User: What is the target, and where does the binder sit?

Expert: It is an IS200/IS605 family transposase from Cyanophyceae, possibly just one domain of it. Two helices of an 85-residue minibinder lie across a site made of strands, loops and short stretches of helix. Nothing here has been made or tested: structures and binding effects alike are predictions.

User: Here is the target: MSTSIRYFAHTVSLIKIHIVFVTKYRHPVITGDIEEDIKDLIKGICEKNDCILEDAKADLGANDHIHLLIDLAPKVSISKLCNTLKTVTSREIRKRYAKELAPYYWKPVFWKRGFSAVSCGGASLSVLKQYIENQGYDD

And the starting binder: DDEFDLTEEEQKAYNERLEAKARKMGALRVYKKARRKNKELNDRLLEAREAGASPERLERLKDILASRDDVLFEIMQEALEEAAQ

Here is the predicted structure of the unmutated complex.
């Protein structure tokens, strides 16, 4: 009994983080192809950086933020990962969708400065997942 | 629209009251209500642009929204921390 628990407990597991990015001025721009491209870009960056994008959900009502559930290897810096995610997605989305973004942004910006990050694990994971889903429906 | 016609002092007082409410009543409840209100202000900004508001007026509206977004973002982080416990 305890031998099985020790082997399971010694298995290296990823750290699960709930991350939120918000658009500058909360403009409702995370829709359609923009939303899909953001998710694809984030998934690709995570794969290159010892991370797994487990879930991503943009706000369905206001379209002004995206919730990410990311599994990180323990050595990964959350701050560095988020900076890379925001920098790459901002650059690529502004390049691909300049016309669609012009009514909202007159400077080369996309994301609000900063990010929200909450570590999750064990018993709290289902609560944070439900919060992601409720954000999509509440708005 | 009286939210955008507030003075800078009145805008600051609104934000301070919101922060105080979050400490008193809990961040999640305050966040949900304040987020809905900020969305209404965002809609009004876009309406003003569509109606041809001057660049000076649009910049002022953006500054007000940015200030309110900073406070809302802090409250959101507190709400997520409460939910994670």
């Amino acid at each position: 009994m305890s031998t099985s628990i020790r082997y399971f407990a010694h298995t290296v597991s990823l750290i699960k983080i709930h991350i939120v990015f918000v658009t500058k001025y909360r403009h409702p721009v995370i829709t359609g192809d923009i939303e899909e491209d953001i998710k694809d870009l984030i998934k690709g960056i995570c794969e290159k950086n010892d991370c797994i994008l487990e879930d991503a959900k943009a706000d369905l009502g206001a379209n002004d933020h995206i919730h990410l559930l990311i599994d990180l290897a323990p050595k990964v810096s959350i701050s560095k990962l988020c900076n890379t995610l925001k920098t790459v997605t901002s650059r690529e989305i502004r390049k691909r969708y300049a016309k669609e973004l012009a009514p909202y942004y007159w400077k080369p910006v996309f994301w609000k400065r900063g990010f929200s990050a909450v570590s999750c694990g064990g018993a709290s994971l289902s609560v944070l997942k439900q919060y992601i889903e409720n954000q999509g429906y509440d708005d | 629209d009286d939210e955008f016609d507030l003075t800078e002092e009145e805008q600051k007082a609104y934000n301070e009251r919101l922060e105080a409410k979050a400490r008193k009543m809990g961040a999640l409840r305050v966040y949900k209500k304040a987020r809905r209100k900020n969305k209404e202000l965002n809609d009004r900004l876009l309406e003003a642009r569509e109606a041809g508001a001057s660049p000076e007026r649009l910049e002022r509206l953006k500054d007000i929204l940015a200030s309110r977004d900073d406070v809302l973002f802090e409250i959101m982080q507190e709400a997520l921390e409460e939910a994670a416990q």

Each candidate is compared with the reference, the best design so far. What does K62M do?

Expert: Binder Lys62 rests against target Tyr25 and Trp106. The change is expected to enhance affinity, and it enters the reference. Methionine keeps both contacts, probably suiting the aromatic rings better because it brings no charge to bury.

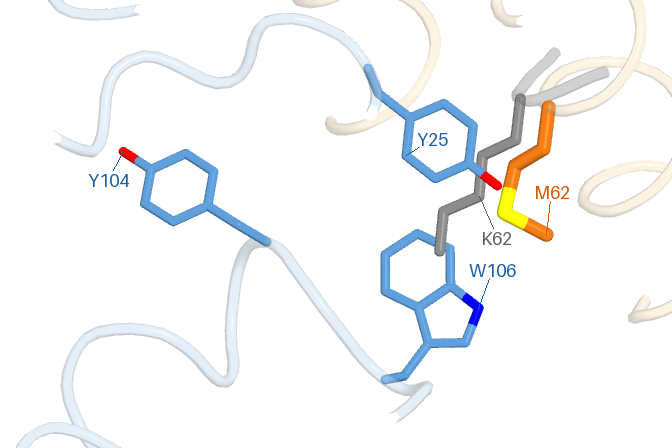
K62M beside target Tyr25, Tyr104 and Trp106, with the old side chain gray, the new one orange and target residues blue. In every panel, a dashed line is a polar contact in that particular model; some don't hold up in repeat predictions, and the text doesn't count them.

User: And D70M?

Expert: Binder Asp70 forms a salt bridge with target Lys112. A large reduction in affinity is expected, so the reference stands. The candidate has no reliable pose, but losing the charge pair is a plausible cause.

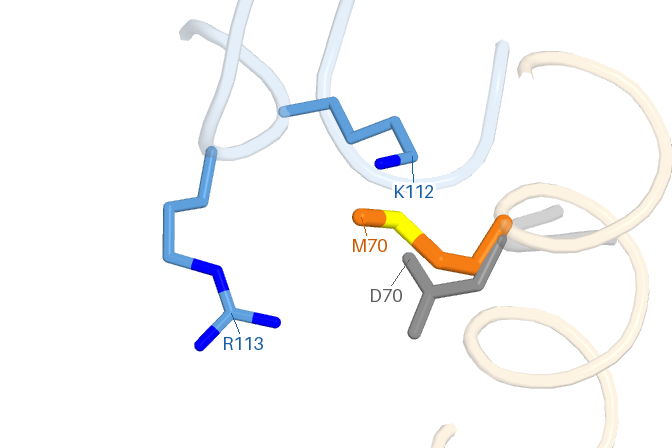
D70M overlaid on the reference pose, near target Lys112 and Arg113.

User: What about F73M?

Expert: Binder Phe73 lies against target Val22, Lys112, Phe115 and Ser116. Expected affinity is about the same, and phenylalanine stays. Methionine reaches the same residues, suggesting the ring is dispensable.

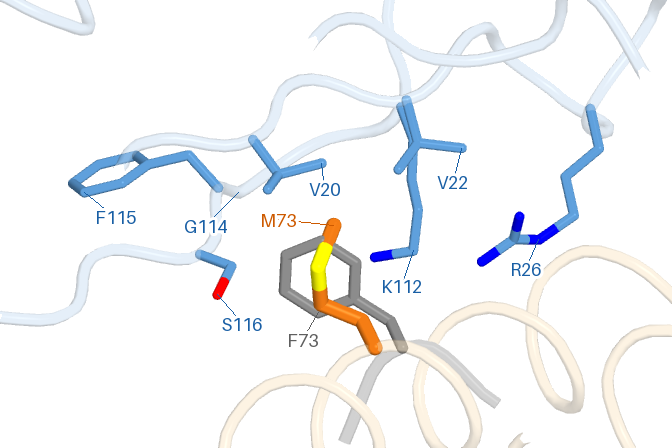
F73M among target Val22, Lys112, Phe115 and Ser116.

User: How does L72N/E82L fare?

Expert: Binder Leu72 leans on target Arg26, while binder Glu82 only grazes target Tyr131. The pair is expected to reduce affinity sharply and is dropped. No dependable pose emerges. Asparagine may pack poorly and weaken the helix, but the two effects cannot be separated.

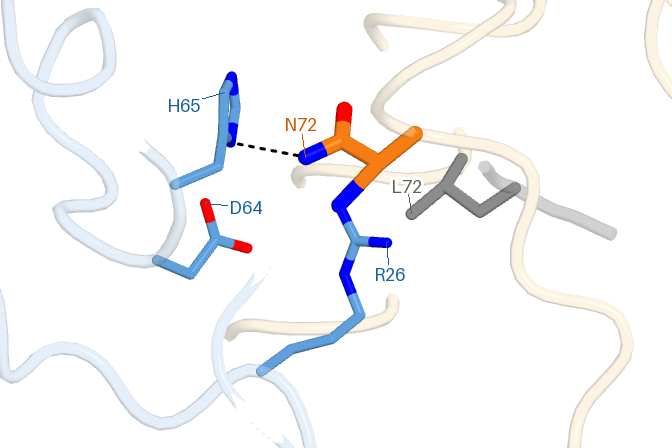
L72N near target Arg26, Asp64 and His65.

User: And Y31M/R35Q?

Expert: Binder Tyr31 brushes target Arg26, His65 and Ile132. Binder Arg35 pairs with target Asp59 and Asp64, though it lies near the like-charged Arg26. Expected affinity falls steeply, so neither change is kept. The binder's placement becomes uncertain, leaving it unclear whether the lost ring, the lost charge or both matter.

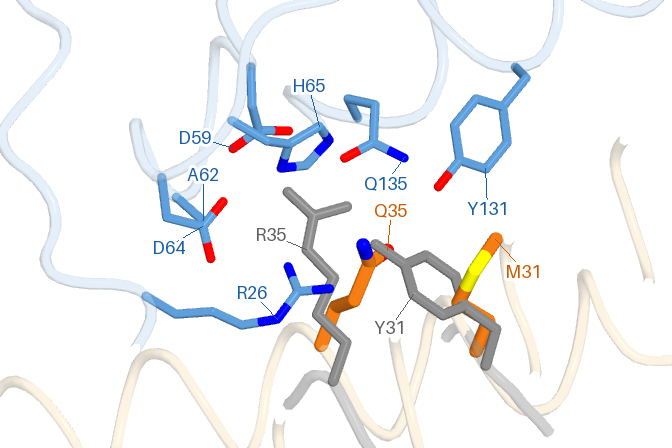
Y31M/R35Q with target Arg26, Asp59, Asp64 and His65.

User: What happens with L28I/L65W?

Expert: Binder Leu28 sits against target Tyr131 and Ile132, and binder Leu65 just reaches target Tyr25. This candidate is expected to reduce affinity greatly and is set aside. It has no trustworthy pose. Isoleucine's branching or tryptophan's bulk could disturb the fit.

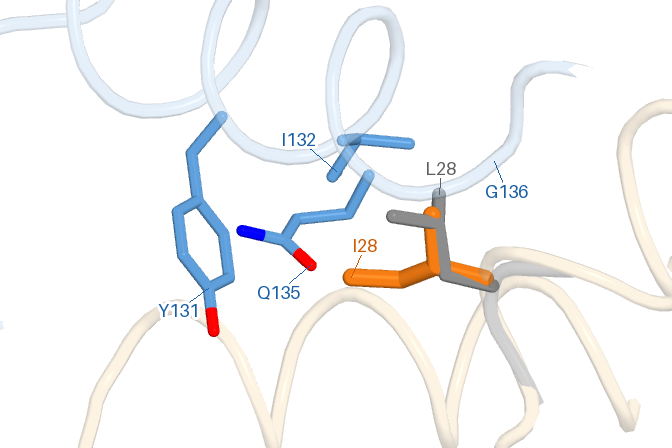
L28I beside target Tyr131 and Ile132.

User: What does N42S do?

Expert: Binder Asn42 touches target Tyr25 and hydrogen-bonds to its backbone. Serine is expected to enhance affinity substantially, joining Met62 in the reference. It keeps that bond and adds one to target His27. A smaller polar group probably fits more closely against this loop.

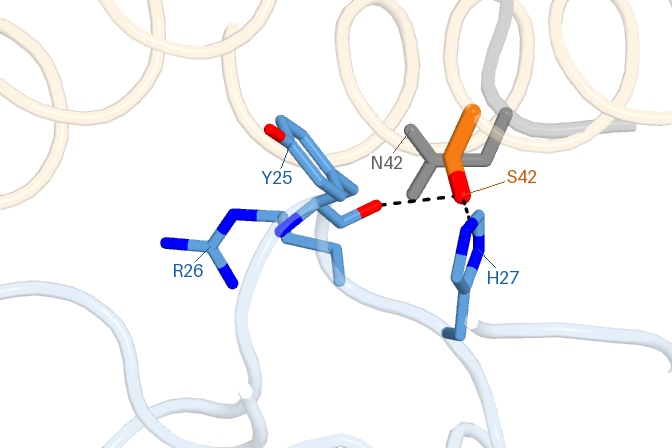
N42S against target Tyr25, Arg26 and His27.

User: And R35Y?

Expert: Binder Arg35 still bridges to target Asp59 and Asp64, close to target Arg26. No appreciable shift in affinity is expected, so arginine remains. Tyrosine lies against Arg26 and Asp64 and hydrogen-bonds to the latter. Those contacts, with less repulsion, may offset the lost salt bridges, so a positive charge seems optional here.

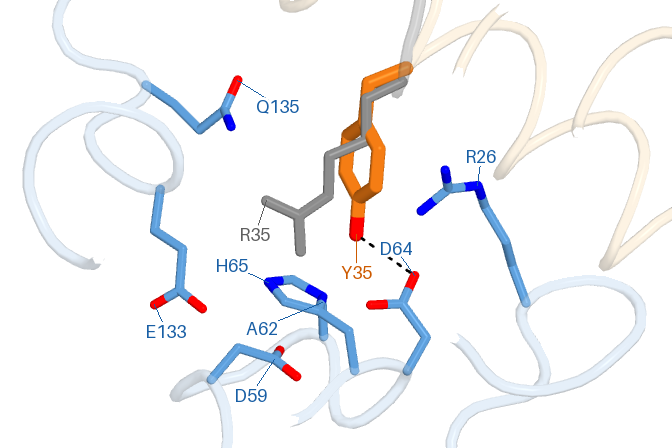
R35Y with target Arg26, Asp59 and Asp64.

User: How about R29S/L80V?

Expert: Binder Arg29 makes glancing contact with target Asp138, and binder Leu80 nestles against target His18 and Ile132. Together the changes are expected to reduce affinity heavily, and both are discarded. The pose is unresolved. Valine may be too short to reach, though serine could also contribute.

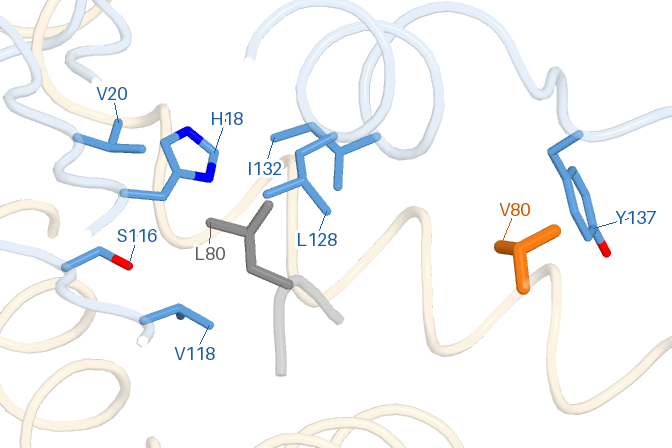
L80V overlaid on the reference pose, near target His18, Val118 and Ile132.

User: And D43K?

Expert: Binder Asp43 has no lasting contact with the target. Affinity is expected to hold level, and the change is not adopted. Lysine finds no steady partner either, which likely explains why reversing the charge matters little.

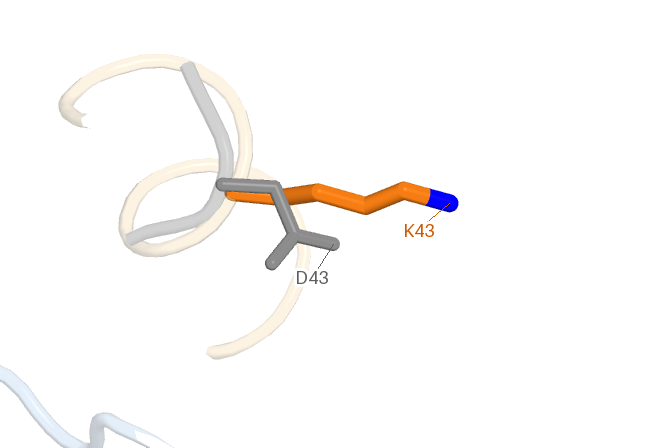
D43K, with no target residue near enough to draw.

User: What about N38F/A66D?

Expert: Binder Asn38 skims target Arg26, and binder Ala66 lightly touches target Lys24 and Tyr25. The pair is expected to enhance affinity, and both carry forward. Phenylalanine packs against Tyr25 and Arg26, while aspartate forms a salt bridge with Lys24. Binder Tyr31 also gains a hydrogen bond to Arg26. Filling space and pairing charges could both help, so neither change gets sole credit.

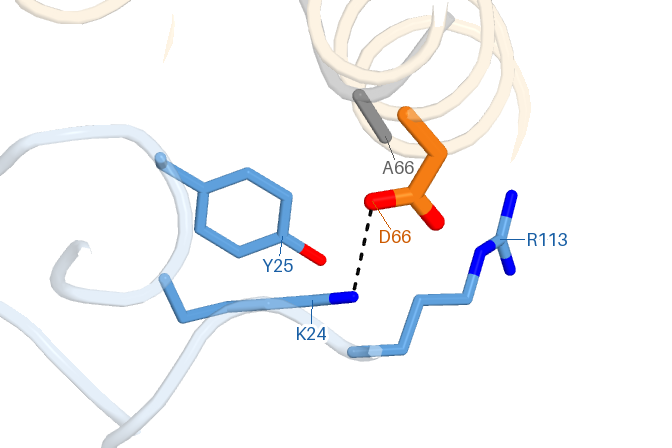
A66D near target Lys24, Tyr25 and Arg113.

User: And S42M?

Expert: Binder Ser42 hydrogen-bonds to target His27 and the backbone of target Tyr25. Methionine is expected to reduce affinity by a wide margin, so serine stays. The new side chain touches both residues but makes neither bond. Binder Leu45 and Leu65 also lose contact with Tyr25, and binder Asp70 with target Arg113. Taken with asparagine, this suggests the position favors a small hydrogen-bonding group.

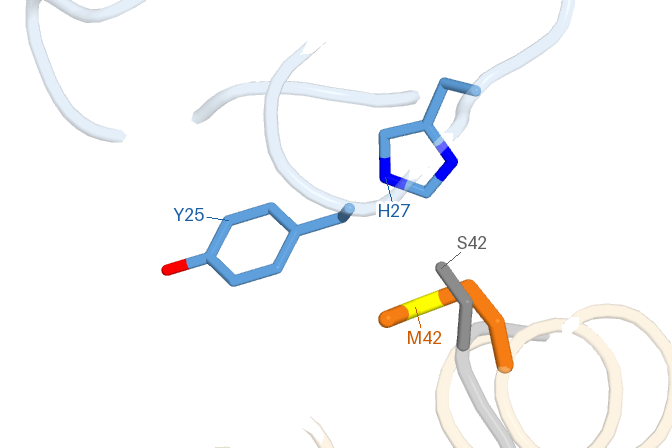
S42M against target Tyr25 and His27.

User: What does L72V do?

Expert: Binder Leu72 rests on target Arg26. Expected affinity hardly moves, and leucine is retained. Valine scarcely reaches Arg26, so that contact appears to contribute little. Its loss alone therefore seems unlikely to explain the L72N/E82L result.

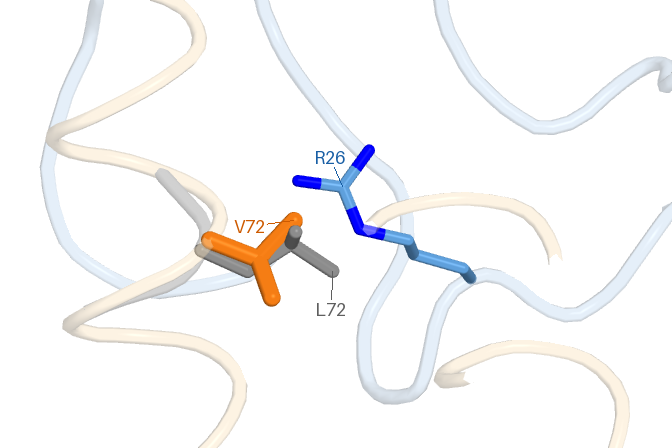
L72V beside target Arg26.

User: And K39Q?

Expert: Binder Lys39 forms a salt bridge with target Asp64 and a hydrogen bond to the backbone of target Arg26. The candidate is expected to match the reference in affinity and does not replace it. Glutamine hydrogen-bonds to Asp64, so a neutral polar contact may suffice.

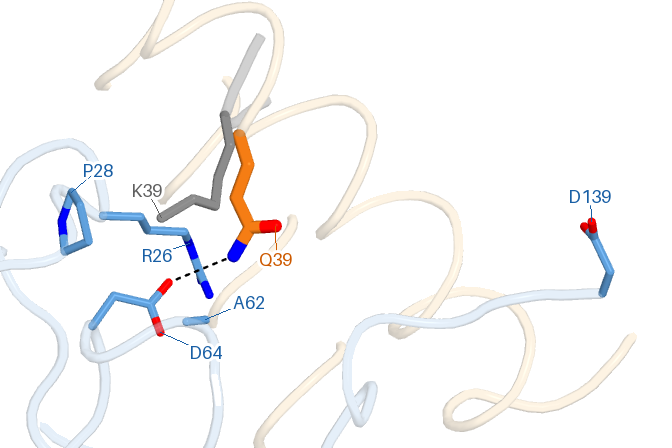
K39Q near target Arg26, Ala62 and Asp64.

User: How does L46M compare?

Expert: Binder Leu46 contacts target His27, Tyr104 and Trp106. The change is expected to leave affinity much as it is, so leucine stays. Methionine trades Trp106 for target Pro103 and keeps the others, apparently an even exchange of nonpolar contact.

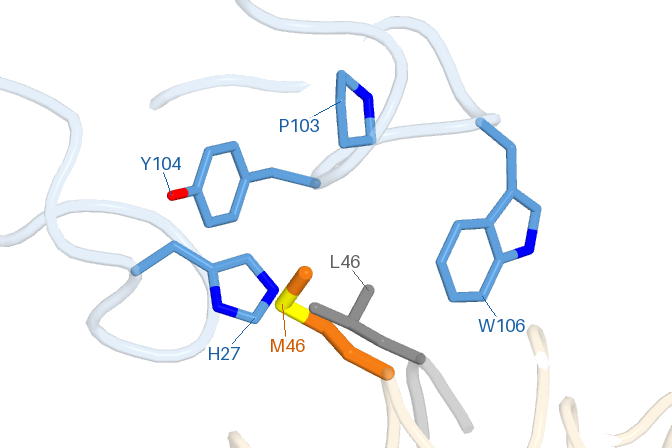
L46M among target His27, Pro103, Tyr104 and Trp106.

User: And L65K/Q77Y?

Expert: Binder Leu65 lies on target Tyr25. Binder Gln77 hydrogen-bonds to target Ser116 and the backbone of target Ala117. A major reduction in affinity is expected, and the reference holds. With no well-defined pose, the cause is uncertain: lysine brings charge to an aromatic surface, while tyrosine may be unable to reproduce glutamine's bonds to the strand.

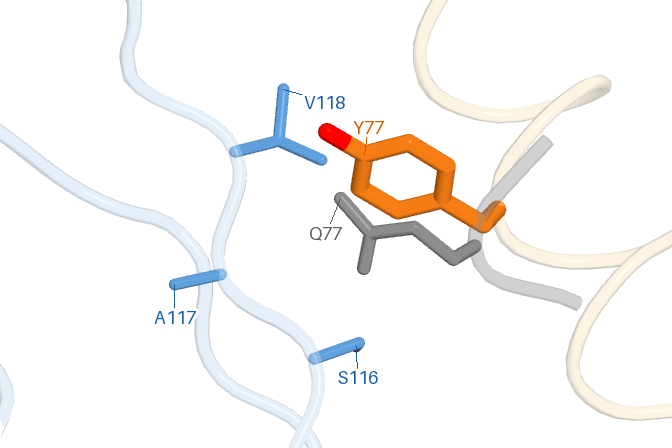
Q77Y beside target Ser116, Ala117 and Val118.

User: What about F73Q?

Expert: In the reference, binder Phe73 touches target Val22, Lys112, Gly114, Phe115 and Ser116. Expected affinity is essentially unchanged, and phenylalanine remains. Glutamine hydrogen-bonds to Lys112 and the backbone of Phe115, perhaps compensating for reduced packing and for binder Gln77 losing Ser116. The position seems to accept polar as well as nonpolar contact.

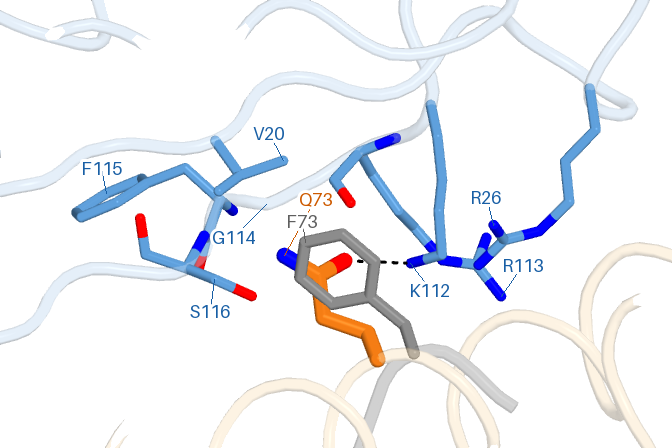
F73Q among target Lys112, Gly114, Phe115 and Ser116.

User: Which design is best overall?

Expert: The one carrying N38F/N42S/K62M/A66D. It is expected to enhance affinity greatly over the start, and its interface is predicted with confidence.

Its sequence is: DDEFDLTEEEQKAYNERLEAKARKMGALRVYKKARRKFKELSDRLLEAREAGASPERLERLMDILDSRDDVLFEIMQEALEEAAQ

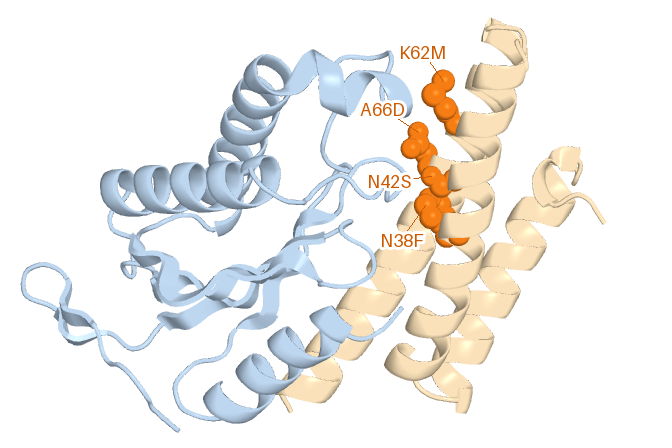
The final complex, with the target pale blue, the binder pale orange and side chains that differ from the start as orange spheres.

User: So what does this target want from a binder?

Expert: The predictions favor a close fit around the target loop from Lys24 to His27. The clearest preference is for serine at binder position 42, bonding to His27 and the Tyr25 backbone. Around it, they favor nonpolar side chains such as binder Met62, Leu45 and Leu46 against the aromatic patch of target Tyr25, Tyr104 and Trp106.

They also favor acids facing the target's basic residues: binder Asp70 meets Lys112 and Arg113, and binder Asp69 meets Arg26. Binder Asp66, facing target Lys24, is supported only together with binder Phe38, which covers target Tyr25 and Arg26.

Binder positions 35, 39, 43, 46, 72 and 73 tolerate the single changes tried, with no expected gain in affinity. The things to avoid are a bulky nonpolar residue at 42 and loss of the acid at 70. Binder Leu28, Tyr31, Leu65, Gln77 and Leu80 are sensible to preserve, though the evidence for each comes only from paired changes.